# Fitting a nanobody to a DUF4440 protein

How can a binder cover greasy side chains without stranding the charges beside them? This site on a DUF4440 domain-containing protein from the Terrabacteria group poses that problem, with hydrophobic strand residues lying near acidic helices and an arginine-bearing loop.

Target sequence: MNNSVEEVREVLERYIKGTYTADIPMLESVFHIEARMTGYLGDQLLIGTPAPFIEDMGSQASMKEQGIPYQAEVRDVEVNGSVAKATVHETGFRGSAELVDHFHLLCENGEWKIISKTFTTIG

Starting nanobody: QVQLQESGGGLVQPGGSLRLSCAASGDVSRIKTVGWYRQSPGKQRELVATIFSFGFATHVYSVKGRFTISRENAKNAWYLQMNSLKPEDTGVYYCHAGFARRKESWGQGTQVTVSS

Here is the predicted structure of the unmutated complex.
Amino acid sequence: MNNSVEEVREVLERYIKGTYTADIPMLESVFHIEARMTGYLGDQLLIGTPAPFIEDMGSQASMKEQGIPYQAEVRDVEVNGSVAKATVHETGFRGSAELVDHFHLLCENGEWKIISKTFTTIG
Amino acid sequence: QVQLQESGGGLVQPGGSLRLSCAASGDVSRIKTVGWYRQSPGKQRELVATIFSFGFATHVYSVKGRFTISRENAKNAWYLQMNSLKPEDTGVYYCHAGFARRKESWGQGTQVTVSS
């Protein structure tokens, strides 16, 4: 039995693991080629693609290597046919930042990919 | 090639303040992140704060609310404002610049000593 909720959750768990370990190929693998990343880091509005985020993750030792207490949780997964949404709540990002990420995903040719991440810092 | 030079360290009493500076020269346009790290005797070097090229800054929990990383683009300089200093903040503070593909540059370090 194909379980699309678990497939979407697995994509977001790869996003989380890729972020924690700064695994550039893993992070690239979860995003659709046309994906957008838009949101607020503090007071800064960022509108763009995943590429700057992925490049910045690769510019210093990973949070895992540095022992940073990063944690993240996948919440509110909803799947309707070949589209989905979900939320990831992050704490301890790069030290102490807390974020909420709202994701939309698409399934193309049997593969779920992130098409949109809208995010904000909440602490 | 980027060269980093820290300054601003010194001896200060508990509760005092210091401002560390990191000046960069060379091909600074390729910097993706700047971080401040510190190393106490007998311990591993640890992250204190990070600022990304697009301006977002974050700090580790132990210094949040007391330390502030910032940058001054016109001077290719980054700062660590350290307030409410405690003896456990004692150590050598290093400026770190991160680039694509995990390339990096480190400064020589500046000593911060918090003691009565």

All structures here are computed, so read every effect on binding as a prediction, not a measurement. Numbering is sequential along each chain and follows no antibody scheme. Each mutant carries swaps in the binder and is compared with the template, the best design so far.

## 1. Position 33

In CDR1, the first binding loop, T33 hydrogen-bonds to target S59 and Q60. What does T to I at position 33 do?

Prediction: The swap is predicted to be harmless, and the template stays. I33 rests against target Q60 without either hydrogen bond, suggesting that those bonds add little.

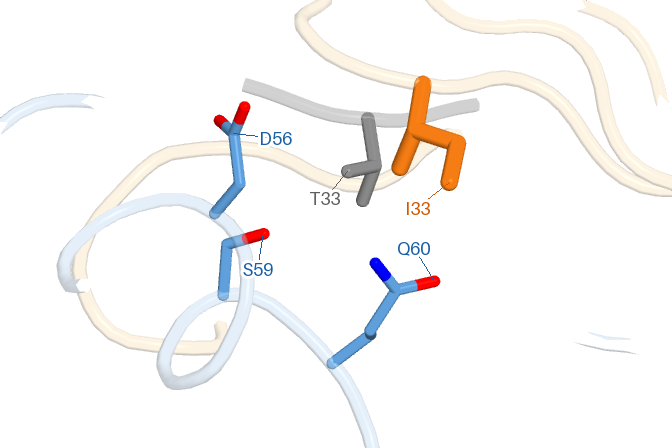
T to I at position 33 near target D56, S59 and Q60, with the old side chain gray, the new one orange and target residues blue. Only one of the repeated predictions is pictured each time, with dashes for its possible hydrogen bonds; the discussion ignores those that don't recur across predictions.

## 2. Position 102

R102 in CDR3 pairs backbones with target G58, touches Q60 and forms a salt bridge with E65. How does R to P at position 102 fare?

Prediction: It underperforms in silico. P102 holds no lasting contact, probably because proline has neither a positive charge nor a backbone NH.

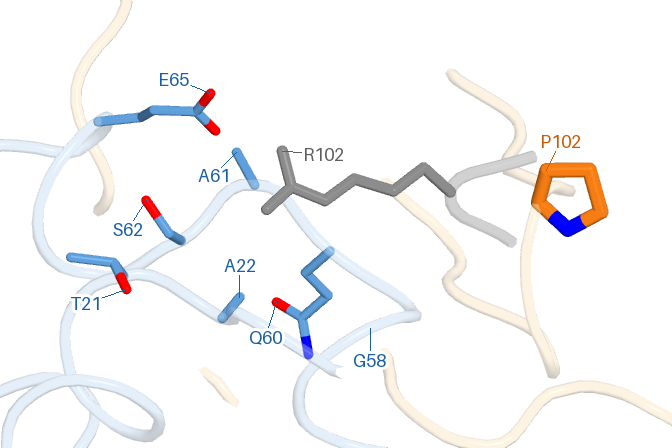
R to P at position 102, with target G58, Q60 and E65.

## 3. Position 56

F56 in CDR2 lies against target L41, A97 and T121. What follows from F to Q at position 56?

Prediction: A predicted loss. Q56 keeps only target L41, and a polar amide seems a poor cover for this largely nonpolar patch.

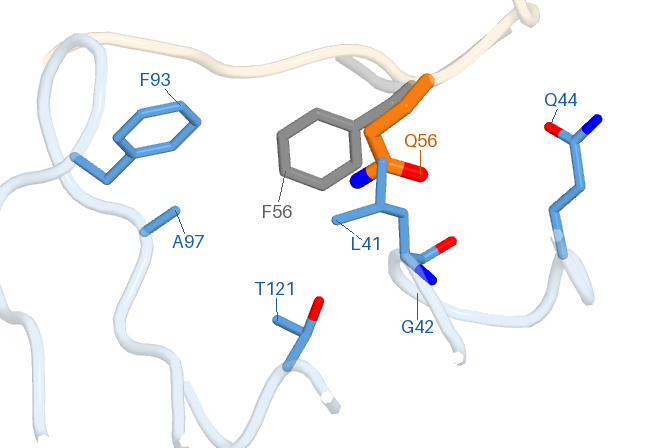
F to Q at position 56, with target L41, A97 and T121.

## 4. Position 33

T33 offers target S59 and Q60 a hydroxyl. What happens with T to S at position 33, which removes only a methyl?

Prediction: The swap is computed to be neutral and is not kept. S33 preserves both hydrogen bonds, so the methyl appears dispensable.

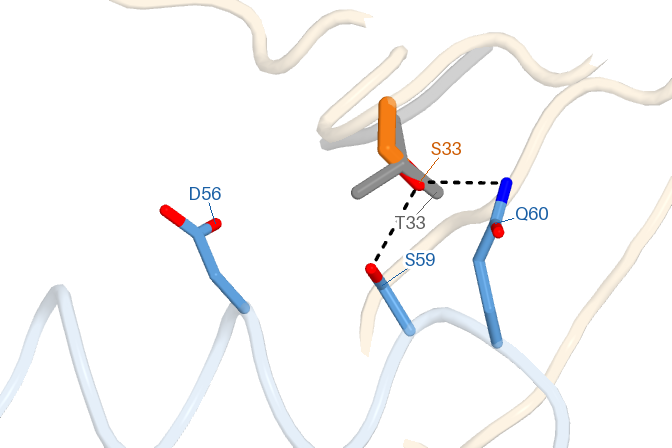
T to S at position 33, beside target D56, S59 and Q60.

## 5. Positions 32, 52, 59 and 102

This mutant combines K to L at position 32, F to H at 52, H to T at 59 and R to W at 102. The old residues meet target E55, R94, S96 and E65, respectively. What is the effect?

Prediction: A large predicted loss, with no reliable binding arrangement. Removing the salt bridges to target E55 and E65 may contribute, but no swap is isolated.

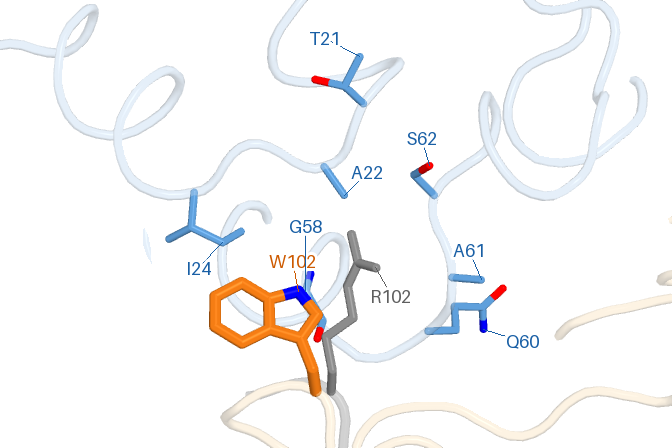
R to W at position 102, laid onto the template's pose near target G58, Q60 and A61.

## 6. Position 58

T58 in CDR2 sits against target R94. How does T to R at position 58 compare?

Prediction: It is computed to be strongly unfavorable, and the binder cannot be placed with confidence. A long cation beside the target's arginine plausibly brings crowding and repulsion.

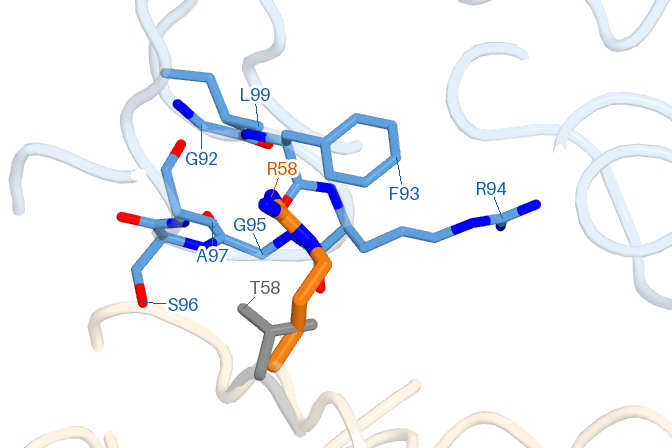
T to R at position 58, overlaid on the template's pose by target R94, G95 and S96.

## 7. Position 33

T to V at position 33 keeps the shape of the residue bonded to target S59 and Q60 but removes its hydroxyl. Does that matter?

Prediction: Little changes in silico, and the starting design remains the template. V33 still touches target Q60, again suggesting that the hydroxyl is optional.

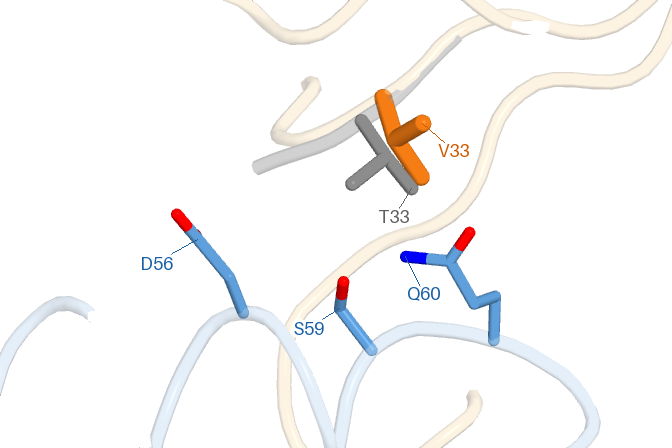
T to V at position 33, with target D56, S59 and Q60.

## 8. Positions 33, 59, 99 and 103

Take T to H at position 33, H to Q at 59, F to Q at 99 and K to N at 103. T33 bonds to target S59 and Q60, and H59 to target S96, while F99 and K103 graze target S59. What results?

Prediction: The mutant underperforms badly in silico, leaving its placement uncertain. Histidine may be too bulky at 33, though any of the swaps could contribute.

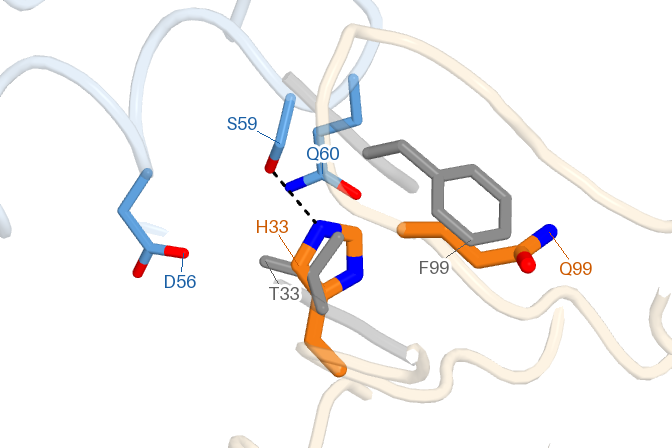
T to H at position 33 and F to Q at 99, with target D56, S59 and Q60.

## 9. Position 52

F52 in CDR2 leans on target D56 and R94. What comes of F to I at position 52?

Prediction: A predicted gain makes this the new template. I52 itself only brushes the target, but binder S53 now hydrogen-bonds to target D56, and F54 trades target L41 for P52. The smaller residue may let the loop resettle, although T33 loses its bond to target Q60.

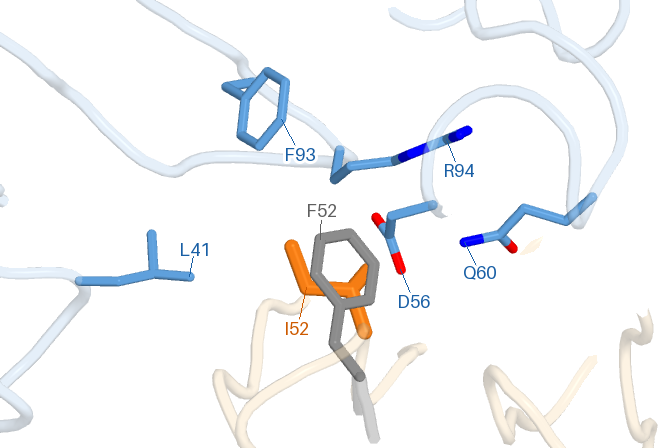
F to I at position 52, among target L41, D56, F93 and R94.

## 10. Positions 33, 58, 98 and 101

T58 touches target R94 and bonds to the target's S96 backbone, while T33, G98 and R101 skim the surface around target S59. What about T to A at position 33, T to V at 58, G to S at 98 and R to S at 101?

Prediction: Together they are predicted to be very harmful. V58 lies along target R94 to A97 but lacks the hydrogen bond, and binder S53 loses its bonds to target D56. Those polar losses may outweigh the added packing.

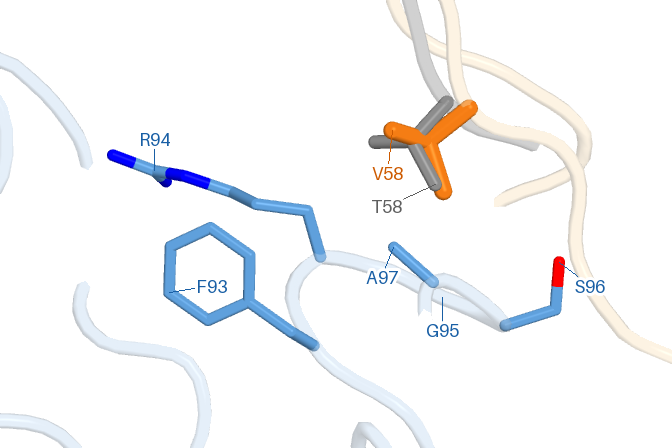
T to V at position 58, alongside target R94, G95, S96 and A97.

## 11. Position 33

With I52 in the template, T33 only grazes target D56, S59 and Q60. What does T to I at position 33 do here?

Prediction: This time it is computed to be unfavorable. I33 presses on target S59 and Q60, but binder S53 lets go of target D56, and F54 of target P52. The effect of a swap apparently depends on its neighbors.

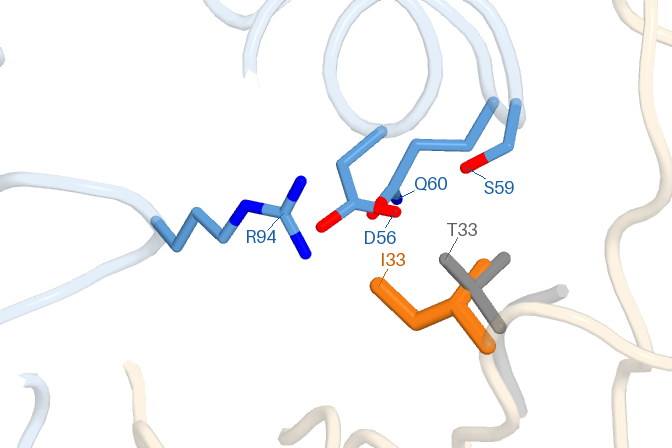
T to I at position 33, with target D56, S59, Q60 and R94.

## 12. Positions 50, 54, 96 and 102

Consider T to E at position 50, F to L at 54, H to D at 96 and R to Y at 102. T50 and H96 lightly touch target Q60, F54 covers target L46 and P52, and R102 bonds to the target backbone at A22, G58 and Q60. How does this set do?

Prediction: A large predicted loss, without a dependable model of the complex. Adding acids and removing an arginine near an acidic surface is one possible cause.

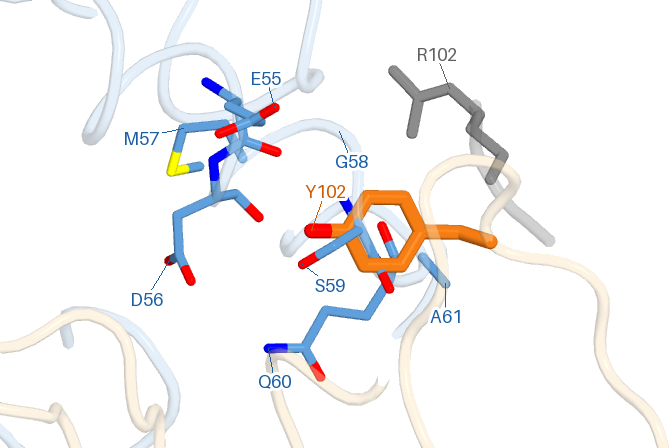
R to Y at position 102, superimposed on the template's pose near target G58, Q60 and A61.

## 13. Positions 33, 52, 99 and 100

T33 and I52 brush target D56 and Q60, F99 brushes target G58 and S59, and A100 has no stable partner. What follows from T to I at position 33, I to F at 52, F to Q at 99 and A to P at 100?

Prediction: The mutant outperforms the template in silico, and all four swaps carry forward. I33 and the restored F52 meet target D56, Q99 makes a backbone hydrogen bond to target S59, and P100 rests on target E55. Proline may steady CDR3, but the credit belongs to the whole set.

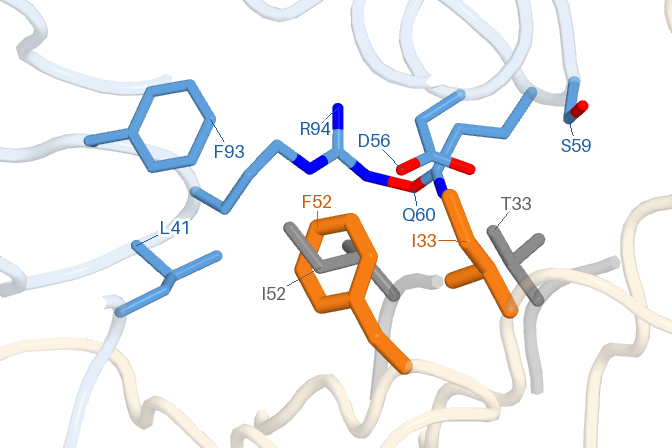
I to F at position 52 and T to I at 33, with target D56, Q60 and R94.

## 14. Position 50

T50 in CDR2 scarcely reaches target R94. What does T to D at position 50 change?

Prediction: The swap is predicted to be helpful and joins the template. D50 forms a salt bridge with target R94, the likely source of the gain. Binder I33 and S53 also pick up backbone hydrogen bonds to target D56.

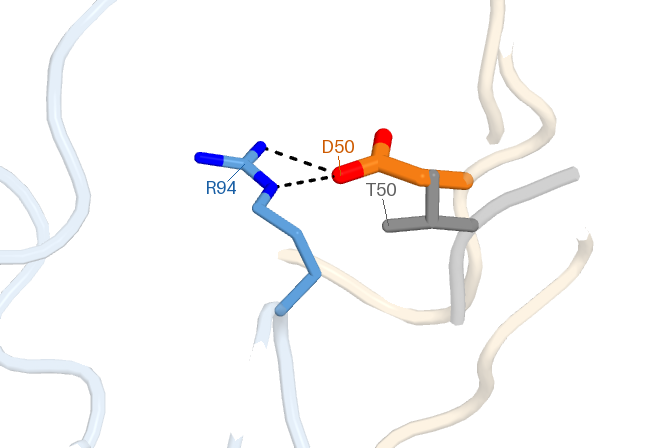
T to D at position 50, next to target R94.

## 15. Positions 54, 56, 98 and 103

F54 and F56 cover the patch around target L41, G98 grazes target S59, and K103 has no settled contact. What happens with F to T at position 54, F to E at 56, G to S at 98 and K to R at 103?

Prediction: The combination is computed to be highly unfavorable, and no convincing pose emerges. Stripping both rings from the hydrophobic patch is a plausible cause, consistent with mutant 3.

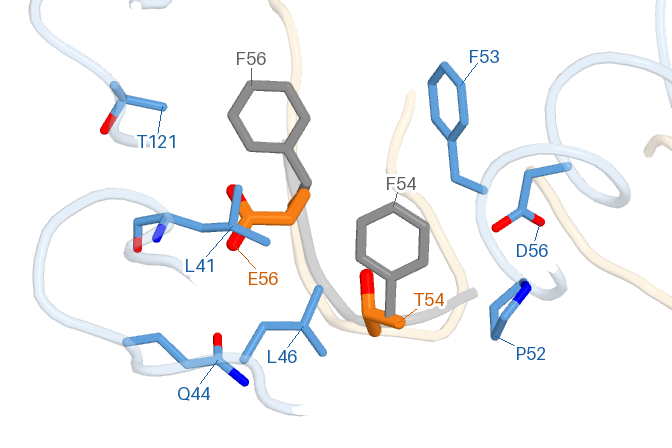
F to E at position 56 and F to T at 54, laid onto the template's pose by target L41, L46 and T121.

## 16. Positions 52, 100, 101 and 102

Here the swaps are F to D at position 52, P to K at 100, R to A at 101 and R to K at 102. F52 contacts target D56, M57, F93 and R94, while the others meet target E55, G58 (faintly) and E65, respectively. Where does this lead?

Prediction: It underperforms severely in silico, with no trustworthy placement. An aspartate near target D56 and hydrophobic side chains could be costly, though the other swaps cloud the cause.

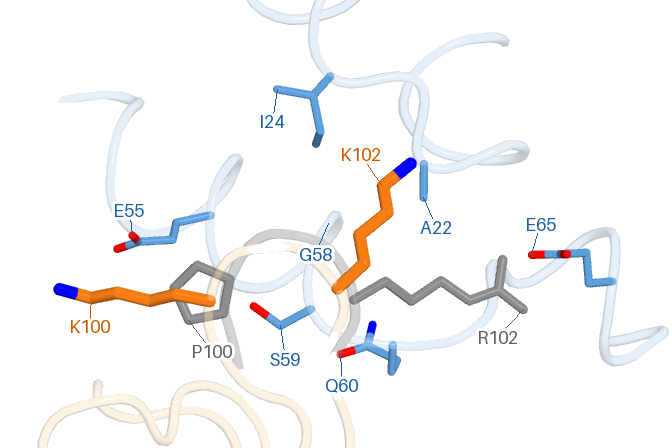
R to K at position 102 and P to K at 100, overlaid on the template's pose near target E55, G58 and E65.

## 17. Position 30

R30 in CDR1 makes no persistent target contact. Does R to K at position 30 register?

Prediction: It is predicted to be harmless, and the template is unchanged. K30 also lacks a partner, which probably explains the tie.

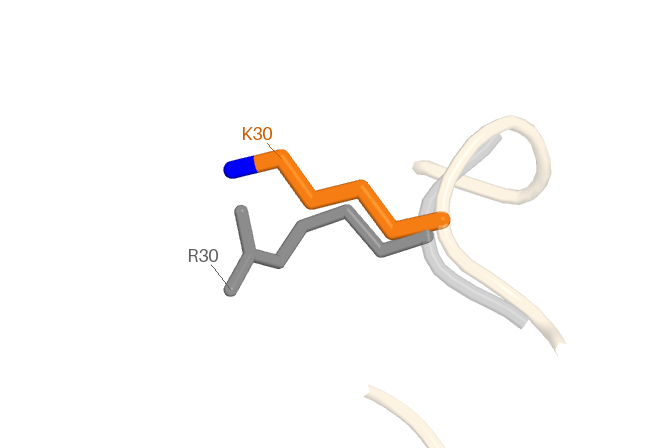
R to K at position 30, with no target residue close enough to draw.

## 18. Position 99

Q99 in CDR3 makes a backbone hydrogen bond to target S59. What does shortening it, Q to N at position 99, do?

Prediction: The result is a large predicted loss. N99 still bonds to target S59, but binder P100 leaves target E55 and I33 loses its bond to target D56. The loops may shift, yet the contacts hardly explain so large an effect.

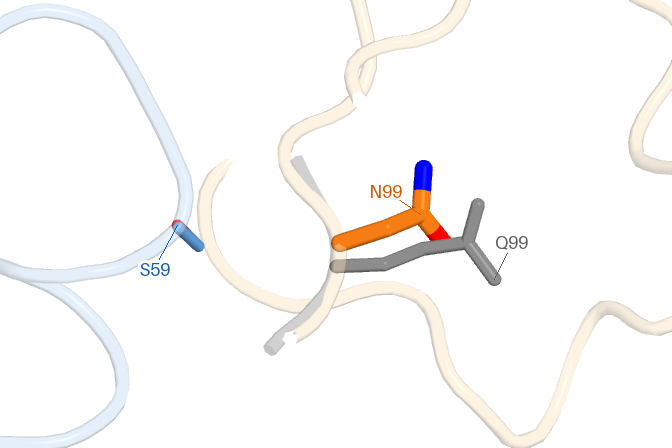
Q to N at position 99, beside target S59.

## 19. Position 52

F52 nestles among target D56, M57, F93 and R94. How does F to L at position 52 fare?

Prediction: The swap is computed to be neutral, so F52 stays. L52 retains target D56 and F93, suggesting that a nonpolar side chain can serve here without a ring.

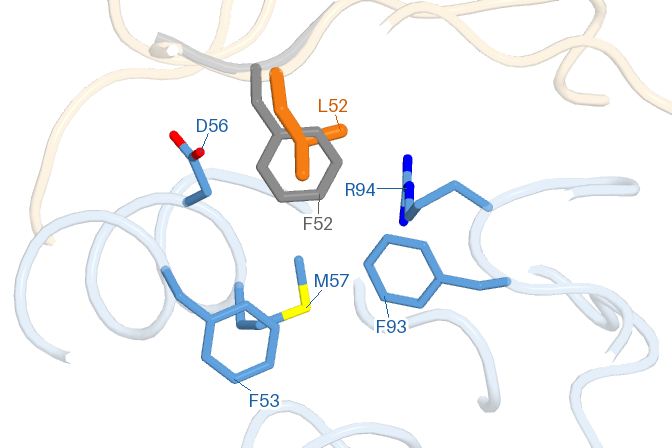
F to L at position 52, among target D56, M57, F93 and R94.

## What this target wants

The best design is mutant 14, which far outperforms the start in silico. It carries T to I at position 33, T to D at 50, F to Q at 99 and A to P at 100.

Final sequence: QVQLQESGGGLVQPGGSLRLSCAASGDVSRIKIVGWYRQSPGKQRELVADIFSFGFATHVYSVKGRFTISRENAKNAWYLQMNSLKPEDTGVYYCHAGQPRRKESWGQGTQVTVSS

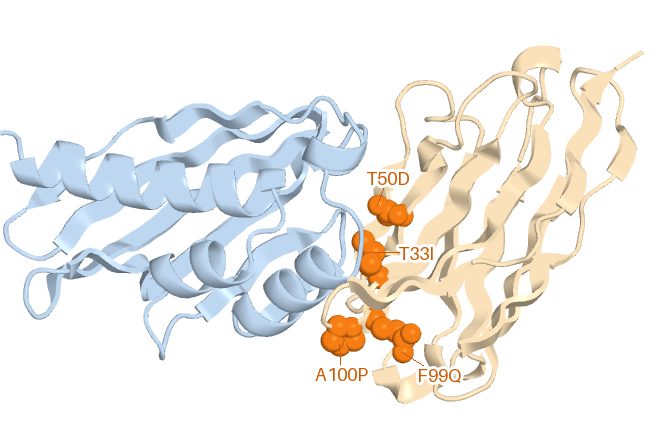
The final complex, with the target pale blue, the binder pale orange and side chains that differ from the start as orange spheres.

The predictions favor a hydrophobic center in CDR2. Binder F54 and F56 cover the surface formed by target L41, L46, F93 and A97, with the direct evidence strongest for F56. Position 52 accepts phenylalanine, isoleucine or leucine, depending on its surroundings.

Around that center, the models favor complementary charges: binder D50 against target R94, R102 against target E65, and K32, never swapped alone, against target E55. Backbone hydrogen bonds from binder H59 to target S96 and from R102 to target G58 line the edges. Q99 and P100 arrive as part of a favorable set, and glutamine is strongly preferred to asparagine at 99. Position 33 tolerates small or branched residues alongside F52.

The predictions argue against glutamine at 56, arginine at 58, proline at 102 and pairing I33 with I52. They also disfavor replacing several of the interface's aromatic or salt-bridging residues at once.